# Side-chain swaps in a nanobody against Coemansia rad7

The target was the UV-damaged DNA-binding protein rad7 from an unclassified Coemansia.

Target sequence: MAAFFARRNGFTRVDLGRCYMLTDNAVQELVRHSGATLRHLSLNSVDDSLTQNGLLALAGQMFEQCVGGKEPRLAEQTLGCVGLEVLDVSWVRSTTDNVLETVVSQCKRLASISVYGCGSVSAFAPVRPGLKYVGRECDTL

Starting nanobody, numbered sequentially: EVQLVESGGGVVQPGGSLRLSCVASRIFDLSPMMAWYRQTPGNQRDWLATIILDTTKYYADSVKGRFTVSRDNAKNTVYLQMNSLRPEDTALYYCRDRIRDYWGQGTLVTVSS

Co-folded model of the target and the binder:
């Protein structure tokens, strides 16, 4: 998956839903090569294989995979997905208010974030005019 | 600009515990990647621990199992809980914003009888 994104660029709409083996590196390569053009991204049901490090790639923060005992490094910093309008991270359980704060701050065109099954996304998730959360548990009360 | 202020250093007996705090200025939130280091006189700074957001934590082998890094975003603060302290843990302790590359001024920890 990472090699596929490294060899191609200019994607505007990408659906990686239920890619259970999707790695942080694959998302990093997507953002490196298509981040500037990407407007719609679904990572729906990419559960335990994607960590907060992979989600931070959407904000252009790309961390080196770290083997224990060694200091982790920020391998690269880019602008991220500055044109991203629609993000679906439903059932990506590594999604938290804190990761969203970074992503929303950098991805200023985000209008919709789907967060079904993201139990760590609360009423304190970042707010901005024109941004809506879909499937947030606190909103169903 | 971002200012990082460490506190909580002091004198403690071997086997004791301390909790260090690193508060970021109210102008900027804590960055996603914060780290702790220490330095003894005449030596380079040694990396101790890194926290990415609130859950992903890495430790140097020398402190793994004794030190715990954590963060409280509401207080704009990163913590280093240091347990089972030894005389060789005596050092000036620094926090660092790894995204913005800012350092604090440090807080002194002395472990002695």
């Amino acid at each position: 998956m990472a090699a596929f994104f490294a060899r191609r660029n200019g994607f505007t709409r990408v659906d990686l839903g239920r890619c259970y083996m999707l790695t942080d590196n694959a998302v990093q390569e997507l953002v490196r090569h298509s981040g500037a053009t990407l407007r719609h991204l679904s990572l729906n049901s990419v559960d335990d294989s994607l960590t907060q490090n992979g989600l931070l790639a959407l904000a252009g923060q790309m961390f080196e995979q770290c083997v224990g005992g060694k200091e982790p490094r920020l391998a690269e910093q880019t602008l991220g997905c500055v044109g991203l309008e629609v993000l679906d991270v439903s059932w990506v359980r590594s999604t938290t208010d804190n990761v969203l704060e970074t992503v929303v701050s950098q991805c200023k065109r985000l209008a919709s974030i789907s967060v079904y099954g993201c139990g760590s996304v609360s009423a304190f998730a970042p707010v901005r005019p024109g941004l809506k959360y879909v499937g947030r548990e606190c909103d169903t009360l | 600009e971002v200012q990082l202020v460490e506190s909580g250093g002091g004198v403690v007996q071997p086997g004791g515990s301390l909790r260090l705090s690193c508060v970021a200025s109210r102008i900027f939130d804590l960055s996603p990647m914060m780290a702790w280091y220490r330095q003894t006189p005449g030596n380079q700074r040694d990396w101790l621990a890194t926290i990415i957001l609130d859950t992903t934590k890495y430790y140097a082998d020398s402190v793994k199992g004794r030190f715990t890094v954590s963060r409280d975003n509401a207080k704009n603060t990163v913590y280093l809980q240091m347990n089972s302290l030894r005389p060789e843990d005596t050092a000036l302790y620094y926090c660092r914003d790894r995204i913005r590359d800012y350092w604090g001024q440090g807080t002194l920890v002395t472990v002695s009888s």

All structures and binding outcomes here were predicted by computer, and none was measured.

## Step 1: asparagine in place of Thr56

This swap in the binder's CDR2 left predicted binding about the same. Thr56 had no steady target contact, and asparagine only grazed target Asn53, so little was gained or lost. The starting design remained the current lead.

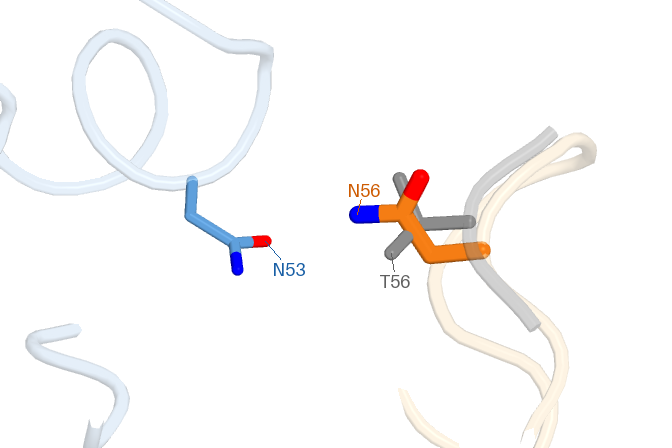
Asparagine (orange) in place of Thr56 (gray), with target Asn53 (blue). Only one of the repeated predictions is pictured each time, with dashes for its possible hydrogen bonds; only those that persist from model to model count as bonds in the text.

## Step 2: isoleucine in place of Thr50

With isoleucine at this CDR2 position, the nanobody was predicted to bind worse. Binder Thr50 had rested against target Pro72. The larger side chain may not have fitted there, but the variant gave no reliable structure to check, and it was dropped.

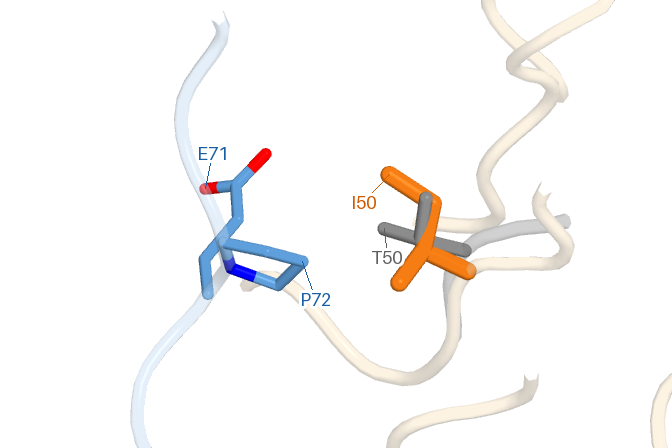
Isoleucine in place of Thr50, with target Glu71 and Pro72.

## Step 3: glycine in place of Pro32, phenylalanine in place of Asp54

Predicted binding was weaker, and neither swap was kept. Binder Pro32 in CDR1 had packed against target Leu56 and Thr102, while Asp54 in CDR2 hydrogen-bonded to target Asn98. The variant could not be placed confidently. Glycine offers little to pack with and phenylalanine cannot make that bond, so either could have been responsible.

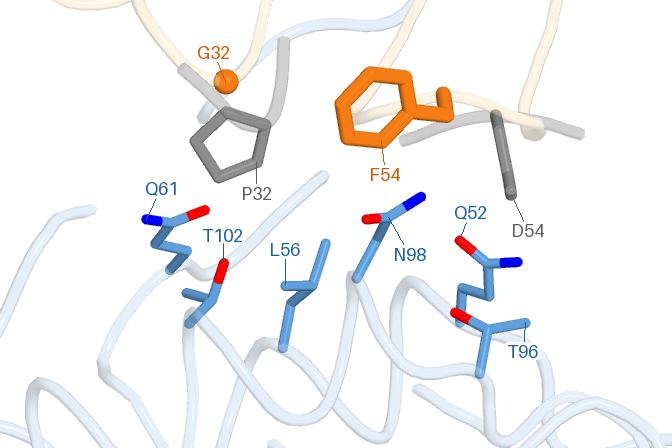
Glycine in place of Pro32 and phenylalanine in place of Asp54, with target Leu56, Asn98 and Thr102.

## Step 4: arginine in place of Tyr58, glutamine in place of Ile99

This variant was predicted to bind worse and was set aside. Tyr58 in CDR2 had lain against target Cys66 and Pro72, and Ile99 in CDR3 against target Phe63 and Leu74. More polar side chains plausibly suited these nonpolar patches less well, although the new contacts were uncertain.

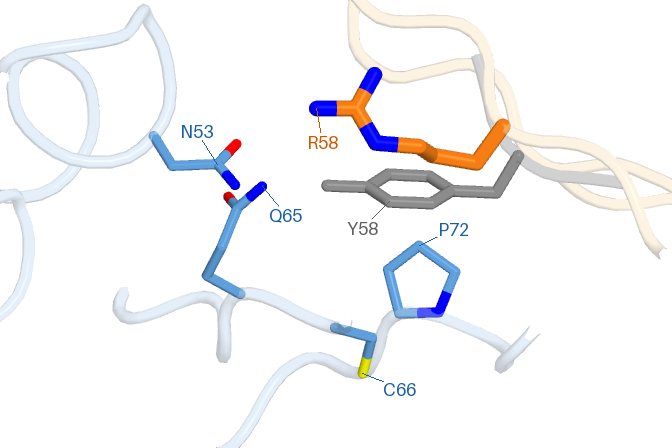
Arginine in place of Tyr58, with target Cys66 and Pro72.

## Step 5: glutamate in place of Tyr58

Predicted binding hardly moved, and the current lead stood. Glutamate packed against target Cys66 and Pro72, as the binder's tyrosine had, suggesting that this contact did not require an aromatic ring.

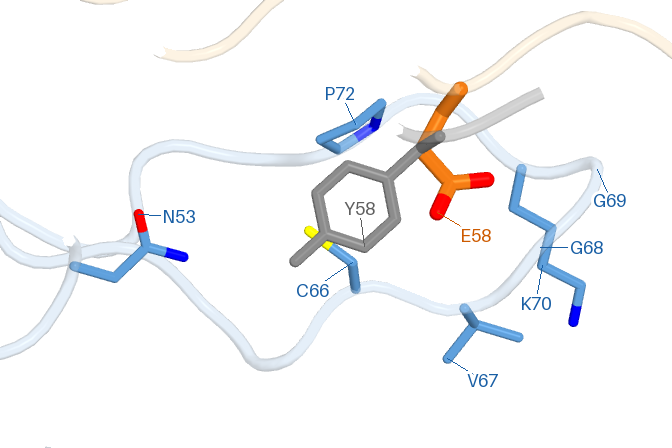
Glutamate in place of Tyr58, with target Cys66, Lys70 and Pro72.

## Step 6: arginine in place of Tyr59, phenylalanine in place of Ile99

The pair weakened predicted binding and was discarded. Tyr59 in CDR2 had only brushed target Gly69, whereas binder Ile99 sat against target Phe63 and Leu74. A rigid ring might have crowded that patch, but no dependable structure emerged, and neither swap was tried alone.

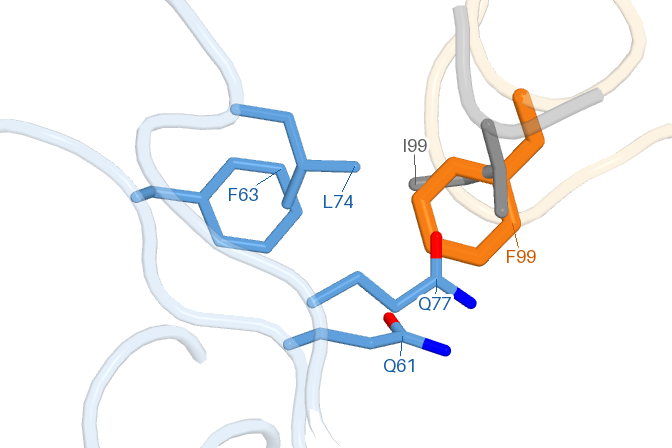
Phenylalanine in place of Ile99, with target Phe63 and Leu74.

## Step 7: histidine in place of Asp54, phenylalanine in place of Arg98

The nanobody was predicted to bind worse, so the current lead stayed. Arg98 in CDR3 had formed a salt bridge with target Glu71 and a hydrogen bond to the backbone of target Pro72. Phenylalanine can make neither, and histidine may have disturbed the bond from binder position 54 to target Asn98. The variant's placement was too uncertain to say.

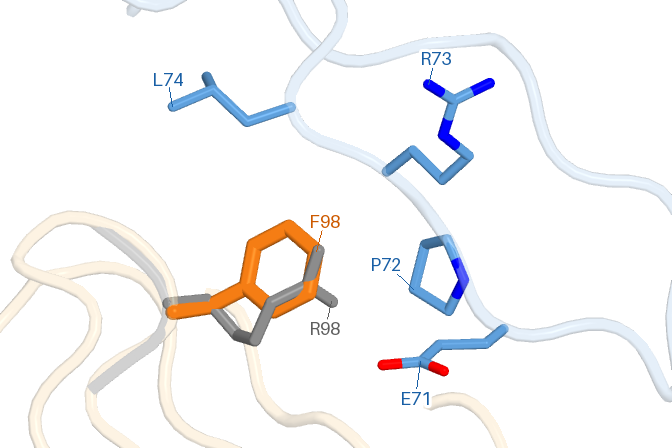
Phenylalanine in place of Arg98, overlaid on the earlier design's pose, with target Glu71 and Pro72.

## Step 8: arginine in place of Tyr58, leucine in place of Ile99

Weaker predicted binding ruled out this pair, which gave no trustworthy pose. Leucine preserved the hydrophobic character that had faced target Phe63 and Leu74. Suspicion therefore fell on binder Arg58, shared with step 4, which may have packed poorly against target Cys66 and Pro72, though leucine's different branching could also have mattered.

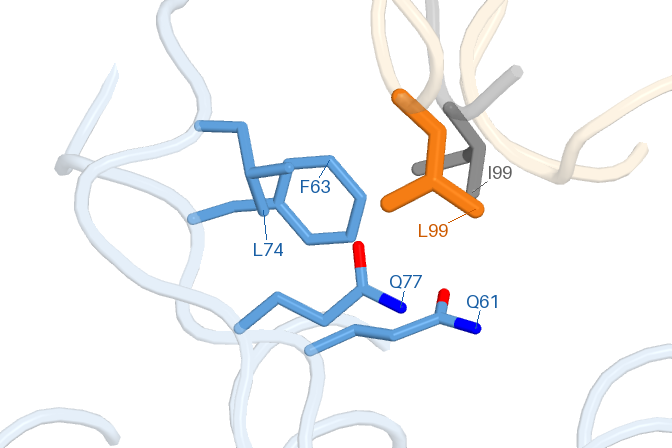
Leucine in place of Ile99, with target Phe63 and Leu74.

## Step 9: proline in place of Leu53, glycine in place of Tyr59

These CDR2 swaps made predicted binding weaker and were not kept. Binder Leu53 had contacted target Gln52, Leu56, Asn98 and Val99, while binder Tyr59 lay at the interface's edge. Proline restricts a backbone and glycine loosens it, so the loop may have changed shape, but no convincing complex was obtained.

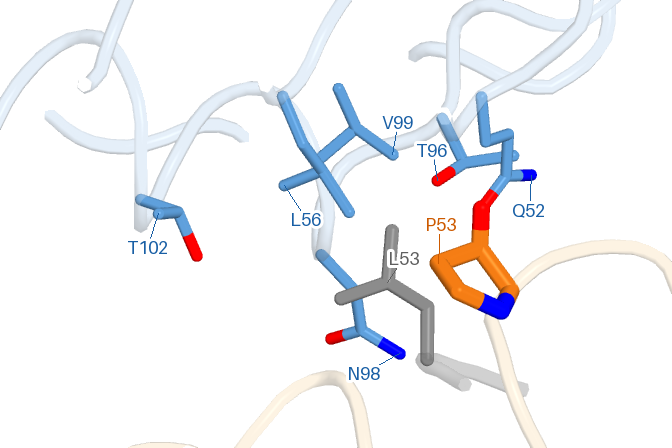
Proline in place of Leu53, with target Gln52, Leu56, Asn98 and Val99.

## Step 10: phenylalanine in place of Met33, tyrosine in place of Arg98

This variant was predicted to bind better and became the current lead. Met33 in CDR1 had touched target Phe63, Pro72 and Arg73, whereas phenylalanine lay against target Leu56, Gln61, Phe63 and Leu74. Binder Tyr98 gave up arginine's salt bridge and backbone bond, but hydrogen-bonded to target Glu71 and packed against target Phe63.

Elsewhere, binder Pro32 reached target Gln61, binder Ile99 left target Leu74, and binder Asp29 no longer sat near the like charge of target Glu101. Aromatic packing around target Phe63 probably helped, though the credit belonged to the pair.

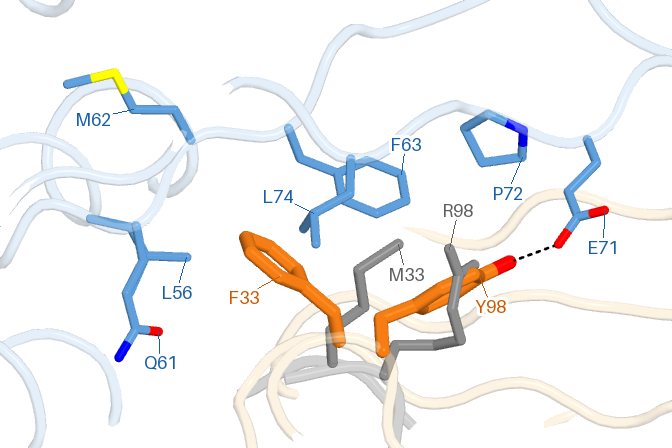
Phenylalanine in place of Met33 and tyrosine in place of Arg98, with target Leu56, Phe63, Glu71 and Leu74.

## Step 11: lysine in place of Phe33, tryptophan in place of Tyr98

Predicted binding was far weaker, and both swaps were dropped. The new contacts could not be modelled reliably. Lysine would have brought a charge among target Leu56, Phe63 and Leu74, while the bulkier tryptophan lacked tyrosine's hydroxyl for bonding to target Glu71.

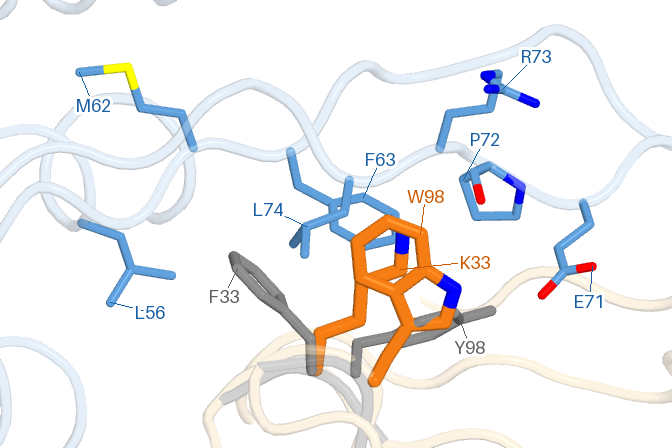
Lysine in place of Phe33 and tryptophan in place of Tyr98, overlaid on the earlier design's pose, with target Phe63 and Glu71.

## Step 12: asparagine in place of Pro32

This single CDR1 swap strengthened predicted binding and was carried forward. Proline had packed against target Leu56 and Gln61. Asparagine kept the Leu56 contact and hydrogen-bonded to target Gln61 and Thr102, so its amide apparently satisfied polar neighbours that proline's ring could not.

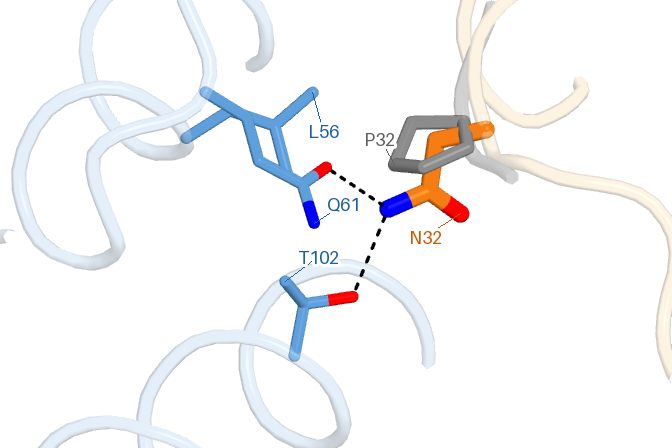
Asparagine in place of Pro32, with target Leu56, Gln61 and Thr102.

## Step 13: phenylalanine in place of Leu53, arginine in place of Tyr98

The variant was predicted to bind far worse and was discarded. Binder Phe53 kept leucine's partners and added target Asn98. Arginine restored its bonds to target Glu71 and Pro72 but lacked tyrosine's packing against target Phe63 and Leu74.

Hydrogen bonds also vanished from binder Asp54 and framework Asn73 to target Asn98, and from binder Thr55 to target Gln52. The larger ring at 53 may have displaced these neighbours, although the two swaps' effects could not be separated.

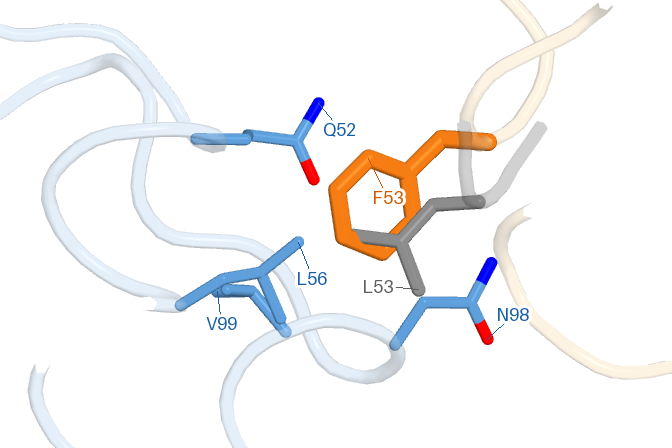
Phenylalanine in place of Leu53, with target Gln52, Leu56, Asn98 and Val99.

## Step 14: aspartate in place of Phe33, leucine in place of Tyr98

Predicted binding was weaker, leaving the current lead unchanged. The nanobody settled in a different pose, where its Asp33 formed salt bridges with target Arg39 and Arg109, and its Leu98 met target Thr37 and Arg39. A charge at 33 and no side-chain hydrogen bond at 98 probably made the site around target Phe63 and Glu71 less favourable.

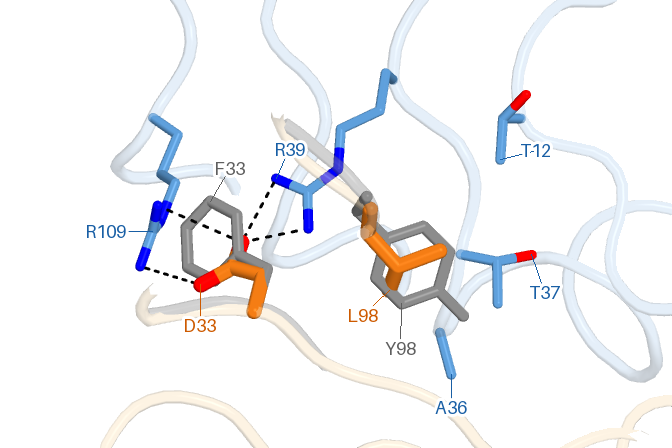
Aspartate in place of Phe33 and leucine in place of Tyr98, with the earlier binder overlaid on the variant's pose beside target Thr37, Arg39 and Arg109.

## Step 15: methionine in place of Phe33, glutamine in place of Tyr98

This pair was predicted to bind about as well as the current lead and was not adopted. Methionine returned to target Phe63, Pro72 and Arg73, while glutamine hydrogen-bonded to target Glu71 and the Pro72 backbone. Binder Tyr58 gained a hydrogen bond to target Asn53. These bonds may have offset the lost aromatic packing.

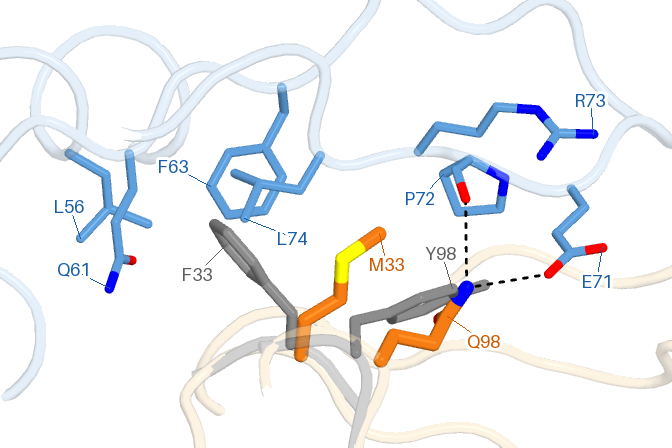
Methionine in place of Phe33 and glutamine in place of Tyr98, with target Phe63, Glu71 and Pro72.

## Step 16: tyrosine in place of Phe33, glutamine in place of Leu53

Predicted binding stayed level, so neither swap was kept. Tyrosine lost contact with target Leu74 but hydrogen-bonded to the backbone of target Gln61 and Met62. Glutamine traded target Leu56 for Asn98. Binder Asp54 and Thr55 gained hydrogen bonds to target Gln52, while binder Asn73 lost its bond to target Asn98. Gains and losses seemed to cancel.

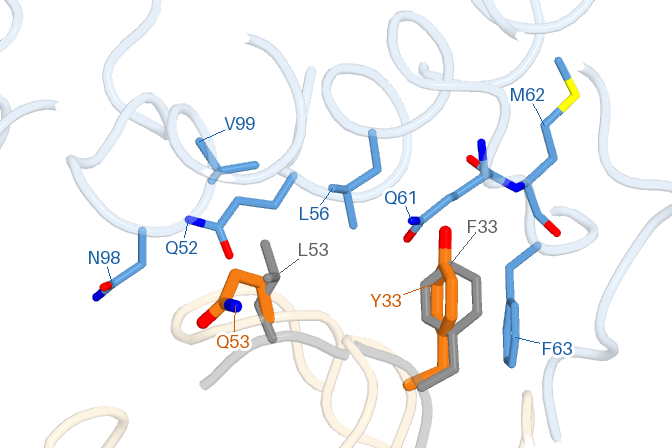
Tyrosine in place of Phe33 and glutamine in place of Leu53, with target Gln52, Gln61, Met62 and Asn98.

## Step 17: tyrosine in place of Phe33, histidine in place of Tyr98

This combination was predicted to bind worse and was dropped. Binder Tyr33 packed against target Leu56, Phe63 and Leu74, but histidine only skimmed target Glu71 and Leu74, and binder Asn73 lost its bond to target Asn98. Since Tyr33 had been tolerated in step 16, the lost packing and hydrogen bond at binder position 98 were the likelier cause.

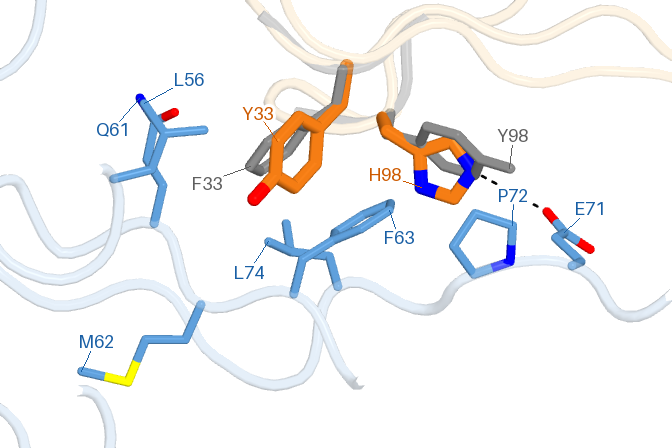
Tyrosine in place of Phe33 and histidine in place of Tyr98, with target Phe63, Glu71 and Leu74.

## Step 18: lysine in place of Asp29, glycine in place of Leu53

Predicted binding was stronger, and both swaps entered the current lead. Asp29 in CDR1 had lacked a steady partner, whereas lysine formed a salt bridge with target Glu101. Glycine surrendered most of leucine's packing, but neighbouring binder Asp54 exchanged its bond to target Asn98 for hydrogen bonds to target Gln52 and Thr96. The charge match, a closer approach by CDR2, or both could explain the gain.

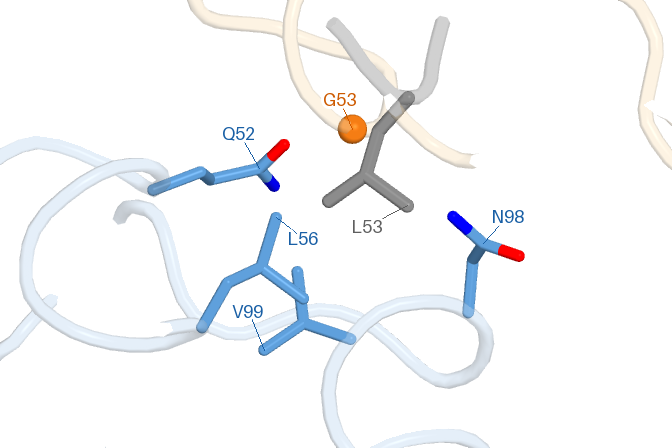
Glycine in place of Leu53, with target Gln52, Leu56 and Asn98.

## The resulting design and what the predictions favored

The best design came from step 18. It carried Lys29, Asn32, Phe33, Gly53 and Tyr98, had a confidently modelled interface, and was predicted to bind far better than the starting nanobody.

Final sequence: EVQLVESGGGVVQPGGSLRLSCVASRIFKLSNFMAWYRQTPGNQRDWLATIIGDTTKYYADSVKGRFTVSRDNAKNTVYLQMNSLRPEDTALYYCRDYIRDYWGQGTLVTVSS

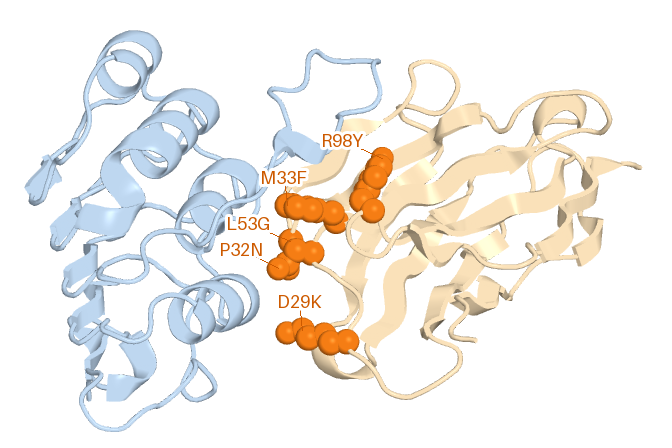
The final complex, with the target pale blue, the binder pale orange and side chains that differ from the start as orange spheres.

The predictions favored an uncharged packing residue at binder position 33 against target Phe63, paired with a residue at 98 that hydrogen-bonded to target Glu71. Phenylalanine with tyrosine served, and methionine with glutamine did comparably. Binder Tyr37 and Arg96 also engaged target Glu71, binder Trp47, Thr50 and Tyr58 surrounded target Pro72, and binder Ile99 covered target Leu74.

Around this core, they favored polar matches: asparagine at binder position 32, the only gain traced to a single swap, and hydrogen bonds from binder residues 54 to 56 to target Gln52. A positive charge at binder position 29, facing target Glu101, was favored together with glycine at 53.

They disfavored isoleucine at binder position 50. On the less certain evidence of paired swaps, they also argued against a charge at 33, phenylalanine or proline at 53, rings at 54, arginine at 58, replacing Ile99, and side chains at 98 that failed to bond with target Glu71.